Mutations in a helical minibinder against a class I SAM-dependent methyltransferase

The starting design was a 67-residue minibinder whose two helices lay against a class I SAM-dependent methyltransferase from the Parcubacteria group, or possibly one domain of it. All structures and binding effects described here were computed, and none was measured.

Target sequence: MKIRSNKAWSTHMPMLIKCVQMSDGPVLEIGSGLFSTSLLHWLCYEKGRKLITYENNLDYFSFAKSFQSRNHRIRFIKDWDEIDTEAKMHWSVVLIDHTPEERRKIDAIRLKDKADYIIIHDTDCESKYGFDEVWPHFKYRYDWRGCRPWTTVVSNFKDVSKIEKPNITK

Starting design: MAERYEEDLQALADFIRARRERIRRMRDREGRRRRRQERTFLALLEDALEPMREGVRELAREERRRR

The predicted pose of the binder on its target:
């Protein structure tokens, strides 16, 4: 079965590019996609940044494998609990966009002390996915609500309120 | 609010434009398969851009009516 294109799956791209450009270091994608995997690949490829993509769906995994390179590893995973969260690994950017969607809150909280920026997609589905349980675990939060689905950036290390407004003075 | 979202979408548009320009320059140094792959996905990203711009424009109009 081939993956389908849906414009709703593109709305995290503005926050993906901003957070990657504001940071240095490894990037973690949890849940691949037509838009996120390609954008992150090329953002990281240009700078030689490590990028790891985890995917539990075989069709999406097959698509994502086309990006495998020296700096971008694509991993198939059946159990999200097995994502390597070793204490010594610190991510610059983590994207949370995987299925089942109820896992998104769990894995965001698991990574709260292991990433500078955690980007969570579909945050206008708060009651359905339990995202209200996520926010108390983070010191900083920024909501990008330019389009639905919404995207939220959380951090315990970086004041993400600076994402709210680009530097206007040049 | 809508203005900052417009700026964020412009940054994405700038990224796409910059990568298209880079592909043109790297044509002889990179493999044909990789150039085709990137070109394909840049087109996909670009196709998603206008619907997002329309969404933000609608938000901007809504903000003006509430003023």
């Amino acid at each position: 079965m081939k993956i389908r294109s849906n414009k709703a799956w593109s709305t995290h791209m503005p926050m993906l590019i901003k957070c990657v450009q504001m940071s240095d270091g490894p990037v973690l994608e949890i849940g691949s996609g037509l838009f996120s995997t390609s954008l992150l690949h090329w953002l990281c490829y240009e700078k030689g940044r490590k990028l790891i993509t985890y995917e539990n769906n075989l069709d999406y995994f097959s698509f994502a494998k086309s990006f495998q390179s020296r700096n971008h590893r694509i991993r198939f995973i059946k159990d999200w609990d097995e994502i390597d969260t070793e204490a010594k690994m610190h991510w610059s950017v983590v994207l949370i966009d995987h299925t089942p969607e109820e896992r998104r809150k769990i894995d965001a909280i698991r990574l709260k002390d292991k990433a500078d920026y955690i980007i969570i997609h579909d945050t206008d589905c708060e009651s359905k996915y339990g995202f209200d349980e996520v926010w108390p675990h983070f010191k900083y939060r920024y909501d990008w609500r330019g389009c639905r689905p919404w995207t939220t950036v959380v951090s315990n290390f970086k004041d993400v309120s600076k994402i709210e407004k680009p530097n206007i003075t040049k | 609010m809508a203005e900052r979202y417009e700026e964020d979408l412009q940054a994405l548009a700038d990224f796409i434009r910059a990568r298209r320009e880079r592909i043109r320059r790297m044509r002889d140094r990179e493999g044909r398969r990789r150039r085709r792959q990137e070109r394909t996905f840049l087109a996909l990203l670009e196709d998603a851009l206008e619907p997002m711009r329309e969404g933000v424009r609608e938000l901007a109009r809504e903000e003006r009516r509430r003023r």

On binder helix 1, Y5, D8 and L9 gathered around target W144, while L12 and F15 covered a hydrophobic patch including target M13, I17 and L39. Salt bridges joined binder R4 to target E164, binder D8 to target K18, and binder R19 and R22 to target E46. Helix 2 ran from target H41 and F67, past F35, to the loop bearing G146 and C147. All mutations below are in the binder.

Trial 1. R4H with L9W underperformed the starting design by a wide margin in silico. R4 had paired with target E164, and L9 had rested against target P14 and W144. The variant could not be placed reliably, so its contacts are unknown. Tryptophan may have been too bulky there, but the mutations were not separated.

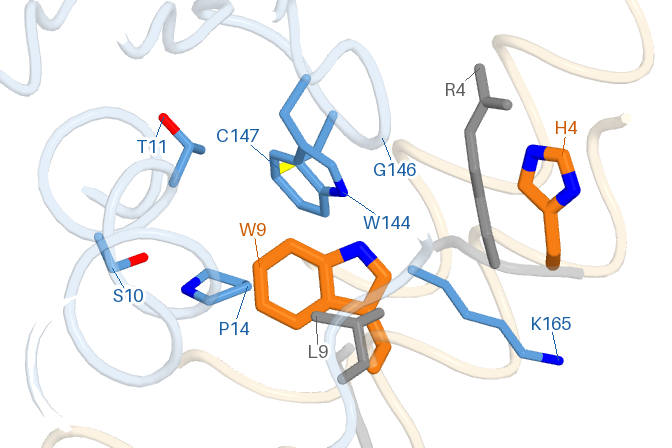
L9W and R4H with target P14, W144 and K165, showing old side chains in gray, new ones in orange and target residues in blue. Throughout, dashed lines are the polar contacts of just the one model drawn; the discussion ignores those that don't recur across predictions.

Trial 2. R19M with F41L came out ahead in the prediction and became the best design so far. M19 traded a salt bridge with target E46 for nonpolar contact with target W42 and E46. L41 stayed against target F63 and F67 but left S38. Methionine plausibly suited the exposed tryptophan ring, although either mutation could have supplied the gain.

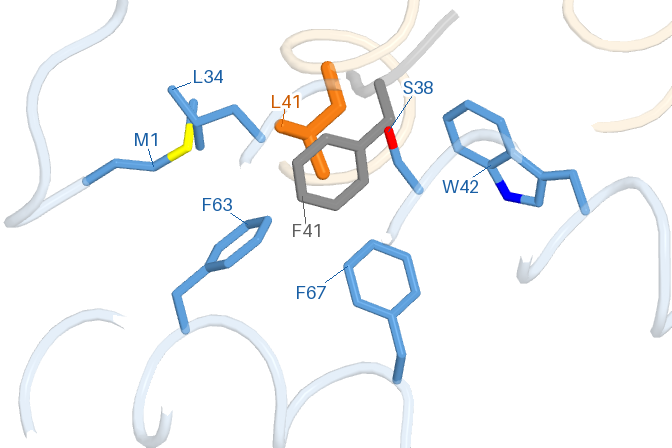
F41L with target S38, F63 and F67.

Trial 3. D8E with L44Y was predicted to be deleterious. E8 kept the salt bridge to target K18 and the hydrogen bond to W144, but no longer lay against that ring. On helix 2, L44 had contacted target L34 and F35, whereas Y44 only grazed F35. Either loss of nonpolar contact could have mattered.

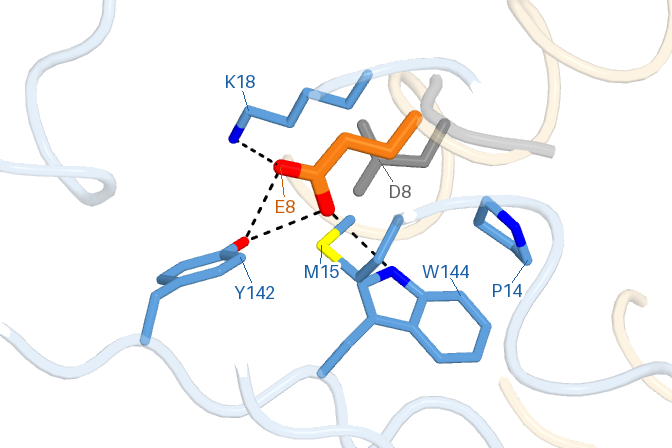
D8E with target K18 and W144.

Trial 4. D8E with L41V weakened the modelled interaction. E8 behaved as before, while the shorter V41 left target F63 and F67 for L34. Binder F15 also shifted away from target L39 and W42. The recurrence of D8E cast suspicion on the longer acid, but it was never tested alone.

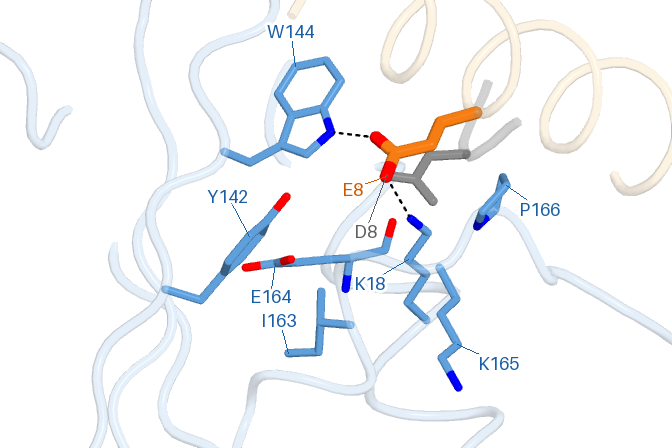
D8E with target K18, Y142 and W144.

Trial 5. M19Y with M52Q came out behind the best design so far in the prediction. Y19 kept contact with target W42 but not E46. Q52, on helix 2, hydrogen-bonded to target S10 and stayed against T11 and C147, but lost P14. Burying an amide in place of methionine may have cost more than the hydrogen bonding returned.

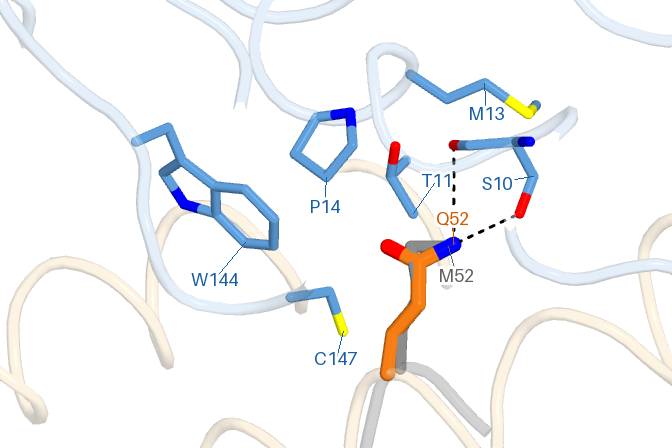
M52Q with target S10, T11, P14 and C147.

Trial 6. D8S with L44W was predicted to be strongly deleterious, and no trustworthy binding arrangement emerged. Serine lacks the charge that D8 offered target K18, and tryptophan is much larger than the leucine that lay against target L34 and F35. Either could have unsettled the complex.

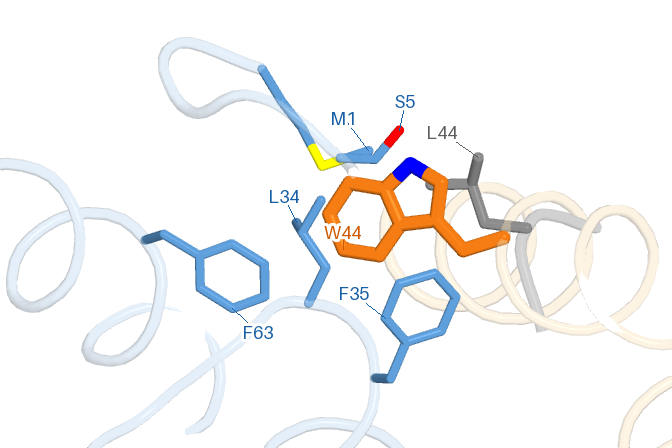
L44W, overlaid on the earlier design's pose, with target L34 and F35.

Trial 7. R22A with A48S made the modelled interaction much weaker. Alanine removed the salt bridge from the end of helix 1 to target E46 and made no lasting contact. S48 still touched target F35, but placed a hydroxyl beside a hydrophobic ring. Both changes were plausible liabilities.

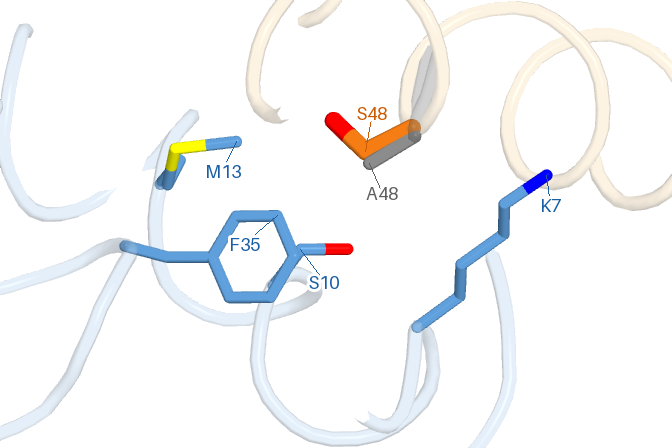
A48S with target M13 and F35.

Trial 8. E7Q with R22N fell far behind in the prediction. Position 7 only skimmed the target, at K165 before and E164 after. N22 hydrogen-bonded to target E46 but could not form arginine's salt bridge. Together with trial 7, this suggested that a long, positive side chain mattered at position 22, though neither trial isolated it.

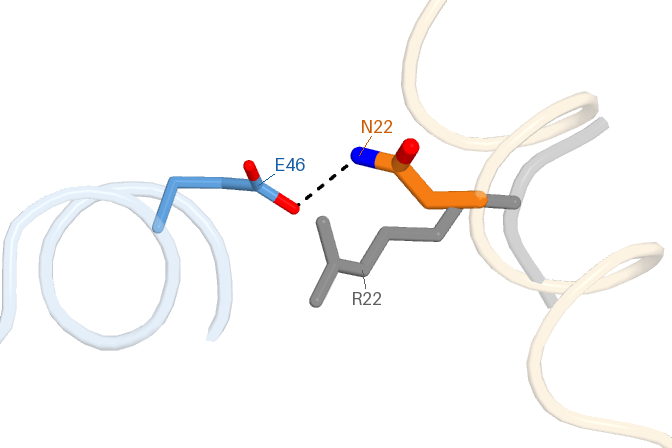
R22N with target E46.

Trial 9. R34Y with L45A was predicted to be neutral and was not kept. R34 had only brushed the target, whereas Y34 hydrogen-bonded to target H41 and lay against H41, W42 and Y45. A45 kept target M13 but lost leucine's reach to F35, L39 and W42. A gain may have offset a loss, or neither mattered much.

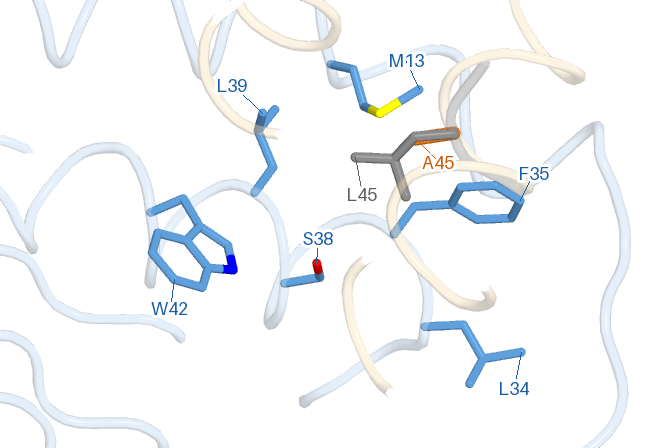
L45A with target M13, F35, L39 and W42.

Trial 10. V56M underperformed in silico. Both side chains, late in helix 2, touched target G146. Elsewhere, binder L59 gained target C147, but binder L9 and L12 lost target W144 and P14, respectively. The longer residue may have nudged helix 1 out of place.

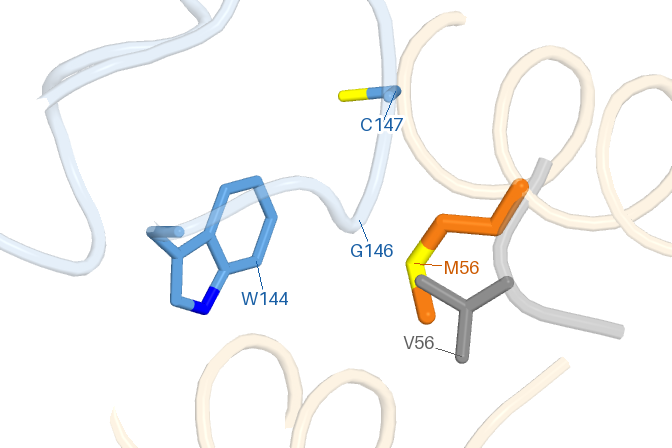
V56M with target W144, G146 and C147.

Trial 11. E38D left the modelled interaction essentially unchanged and was not kept. E38 had lain against target W42, which the shorter aspartate scarcely reached. Glutamate's contact with that ring thus appeared to contribute little.

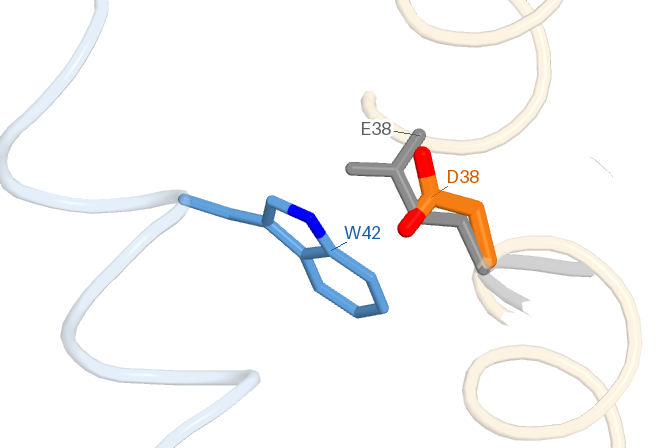
E38D with target W42.

Trial 12. P51F outperformed the best design so far in silico and replaced it. Proline had only grazed target K7, whereas phenylalanine settled against K7 and A8. The ring probably covered more nonpolar surface, and removing a proline may also have steadied helix 2. The gain came despite binder L12 losing target P14 and L39.

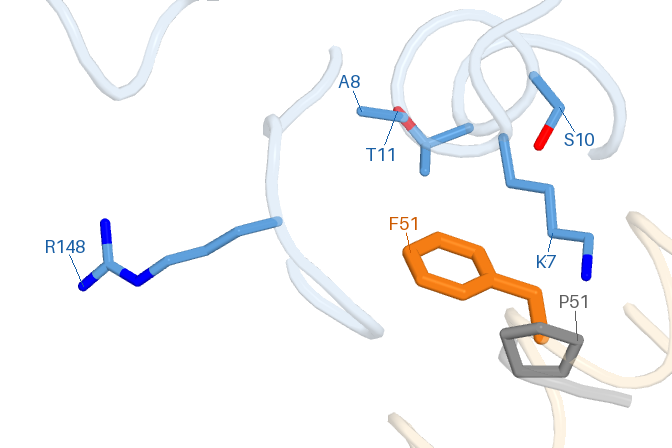
P51F with target K7, A8 and T11.

Trial 13. R4Y with E38A was predicted to be beneficial, and both were carried forward. R4 had by then only skimmed target Y142, and Y4 made no persistent contact. A38 still touched target W42, and binder R22 now reached that ring too. Replacing an acid with a small, helix-favoring residue may have suited this aromatic surface, even though binder E30 drew near the like-charged target E46.

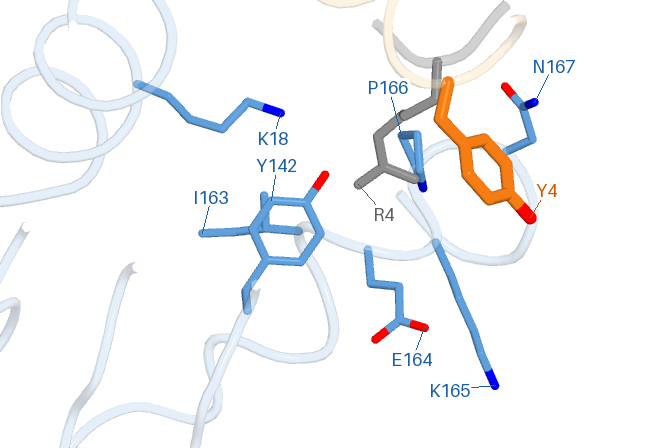
R4Y with target Y142, E164 and P166.

Trial 14. Y4R with F15Y came out level in the prediction and was not kept. The restored arginine lay against target Y142. Y15 touched target I17, L39 and L43 just as phenylalanine had, suggesting that the patch tolerated a hydroxyl without rewarding it.

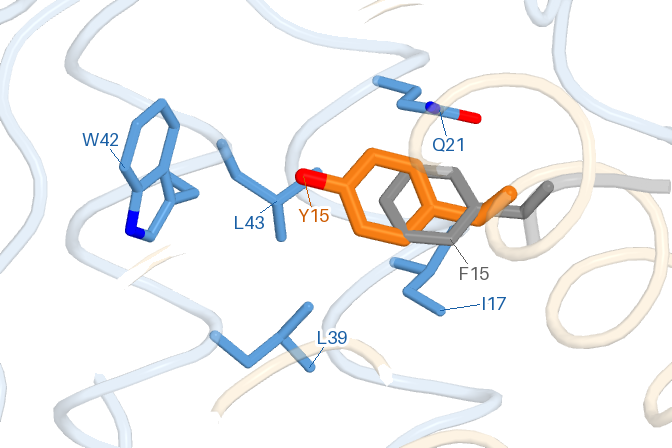
F15Y with target I17, L39 and L43.

Trial 15. F15Y with L45M was predicted to be neutral, leaving the best design so far in place. Y15 kept its hydrophobic contacts and now hydrogen-bonded to target E46, while binder R22 lost its salt bridge to that residue. One polar partner may have stood in for the other. M45, like leucine, touched target M13.

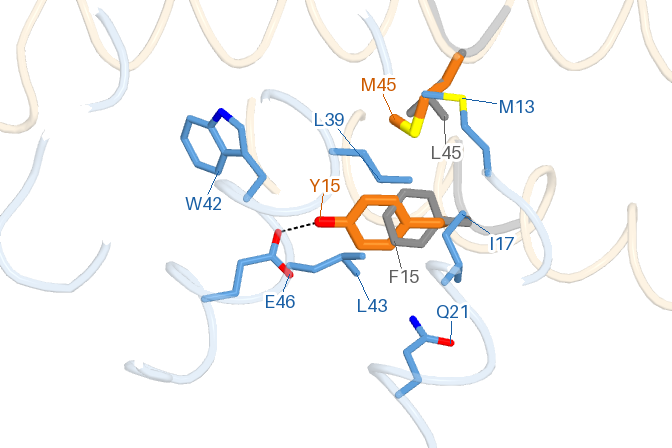
F15Y and L45M with target M13, I17, L39 and E46.

Trial 16. R34Q made no clear difference in silico and was not kept. Glutamine preserved the hydrogen bond to target H41 and the contact with Y45, losing only the hydrogen bond to Y45. A positive charge seemed unnecessary at this end of helix 2.

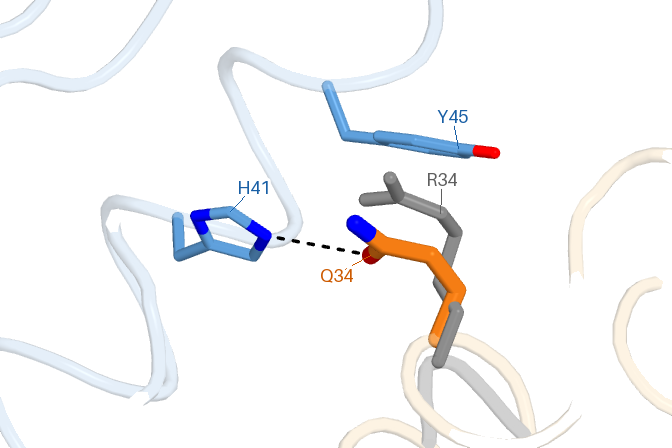
R34Q with target H41 and Y45.

Trial 17. Y4R with R34Q left the modelled interaction about as strong, and was likewise set aside. Q34 behaved as in trial 16, and R4 regained its salt bridge to target E164 without evident benefit. This indifference to arginine or tyrosine at position 4 pointed, indirectly, to E38A as the useful mutation in trial 13.

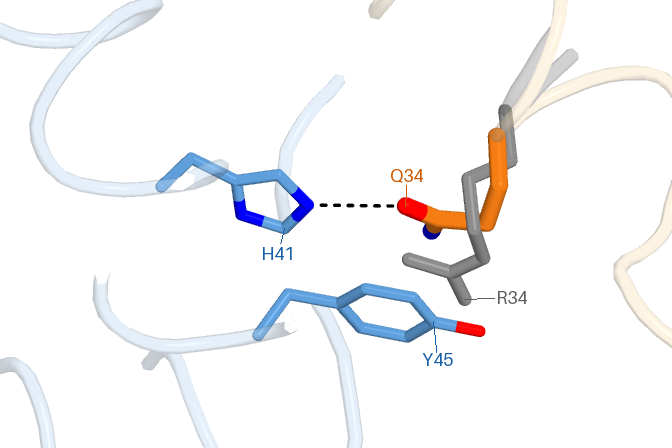
R34Q with target H41 and Y45.

Trial 18. I23V with L59I came out behind in the prediction. V23 lost a marginal contact with target W42, while I59 sat more firmly against target G146 than leucine had. These small shifts did not explain the result.

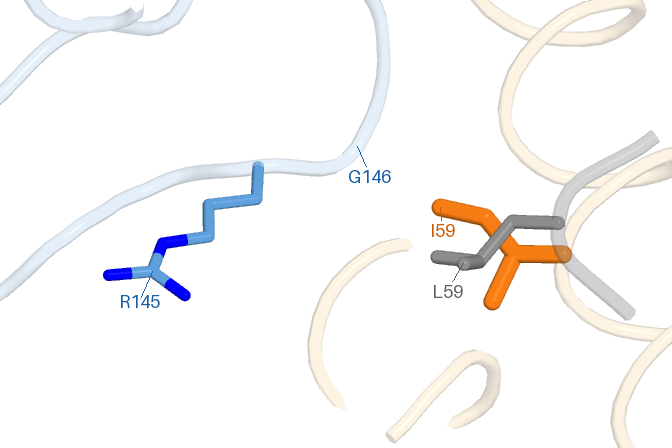
L59I with target R145 and G146.

The best design overall came from trial 13 and carried R4Y, R19M, E38A, F41L and P51F. It far outperformed the starting design in silico, and its interface was predicted with confidence.

Final design: MAEYYEEDLQALADFIRAMRERIRRMRDREGRRRRRQARTLLALLEDALEFMREGVRELAREERRRR

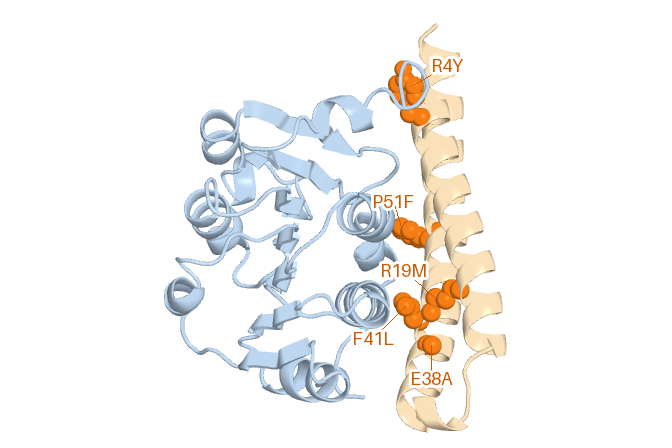
The final complex, with the target in pale blue, the binder in pale orange and side chains that differ from the start as orange spheres.

Against this target, the predictions favored a largely nonpolar interface flanked by salt bridges. The clearest preference was for phenylalanine over proline at binder position 51, against target K7, A8 and T11. Target W42 was best served by the nonpolar binder residues M19, A38 and L41, although these arrived in paired mutations. The favored designs also kept an aromatic ring at position 15 over target I17, L39 and L43, leucine at 44 against target L34 and F35, methionine at 52 by target P14 and C147, and a compact valine at 56 by target G146. Binder Y5 and L9 stayed against target W144, while aspartate at 8 and arginine at 22 paired with target K18 and E46.

Binder positions 4, 34 and 45 appeared more permissive, and extra polar contacts there or elsewhere did not reliably help. The predictions argued directly against methionine at 56. From paired mutations only, they also discouraged large aromatics at 9 and 44, polar residues at 48 and 52, valine at 41, and replacement of D8 or R22.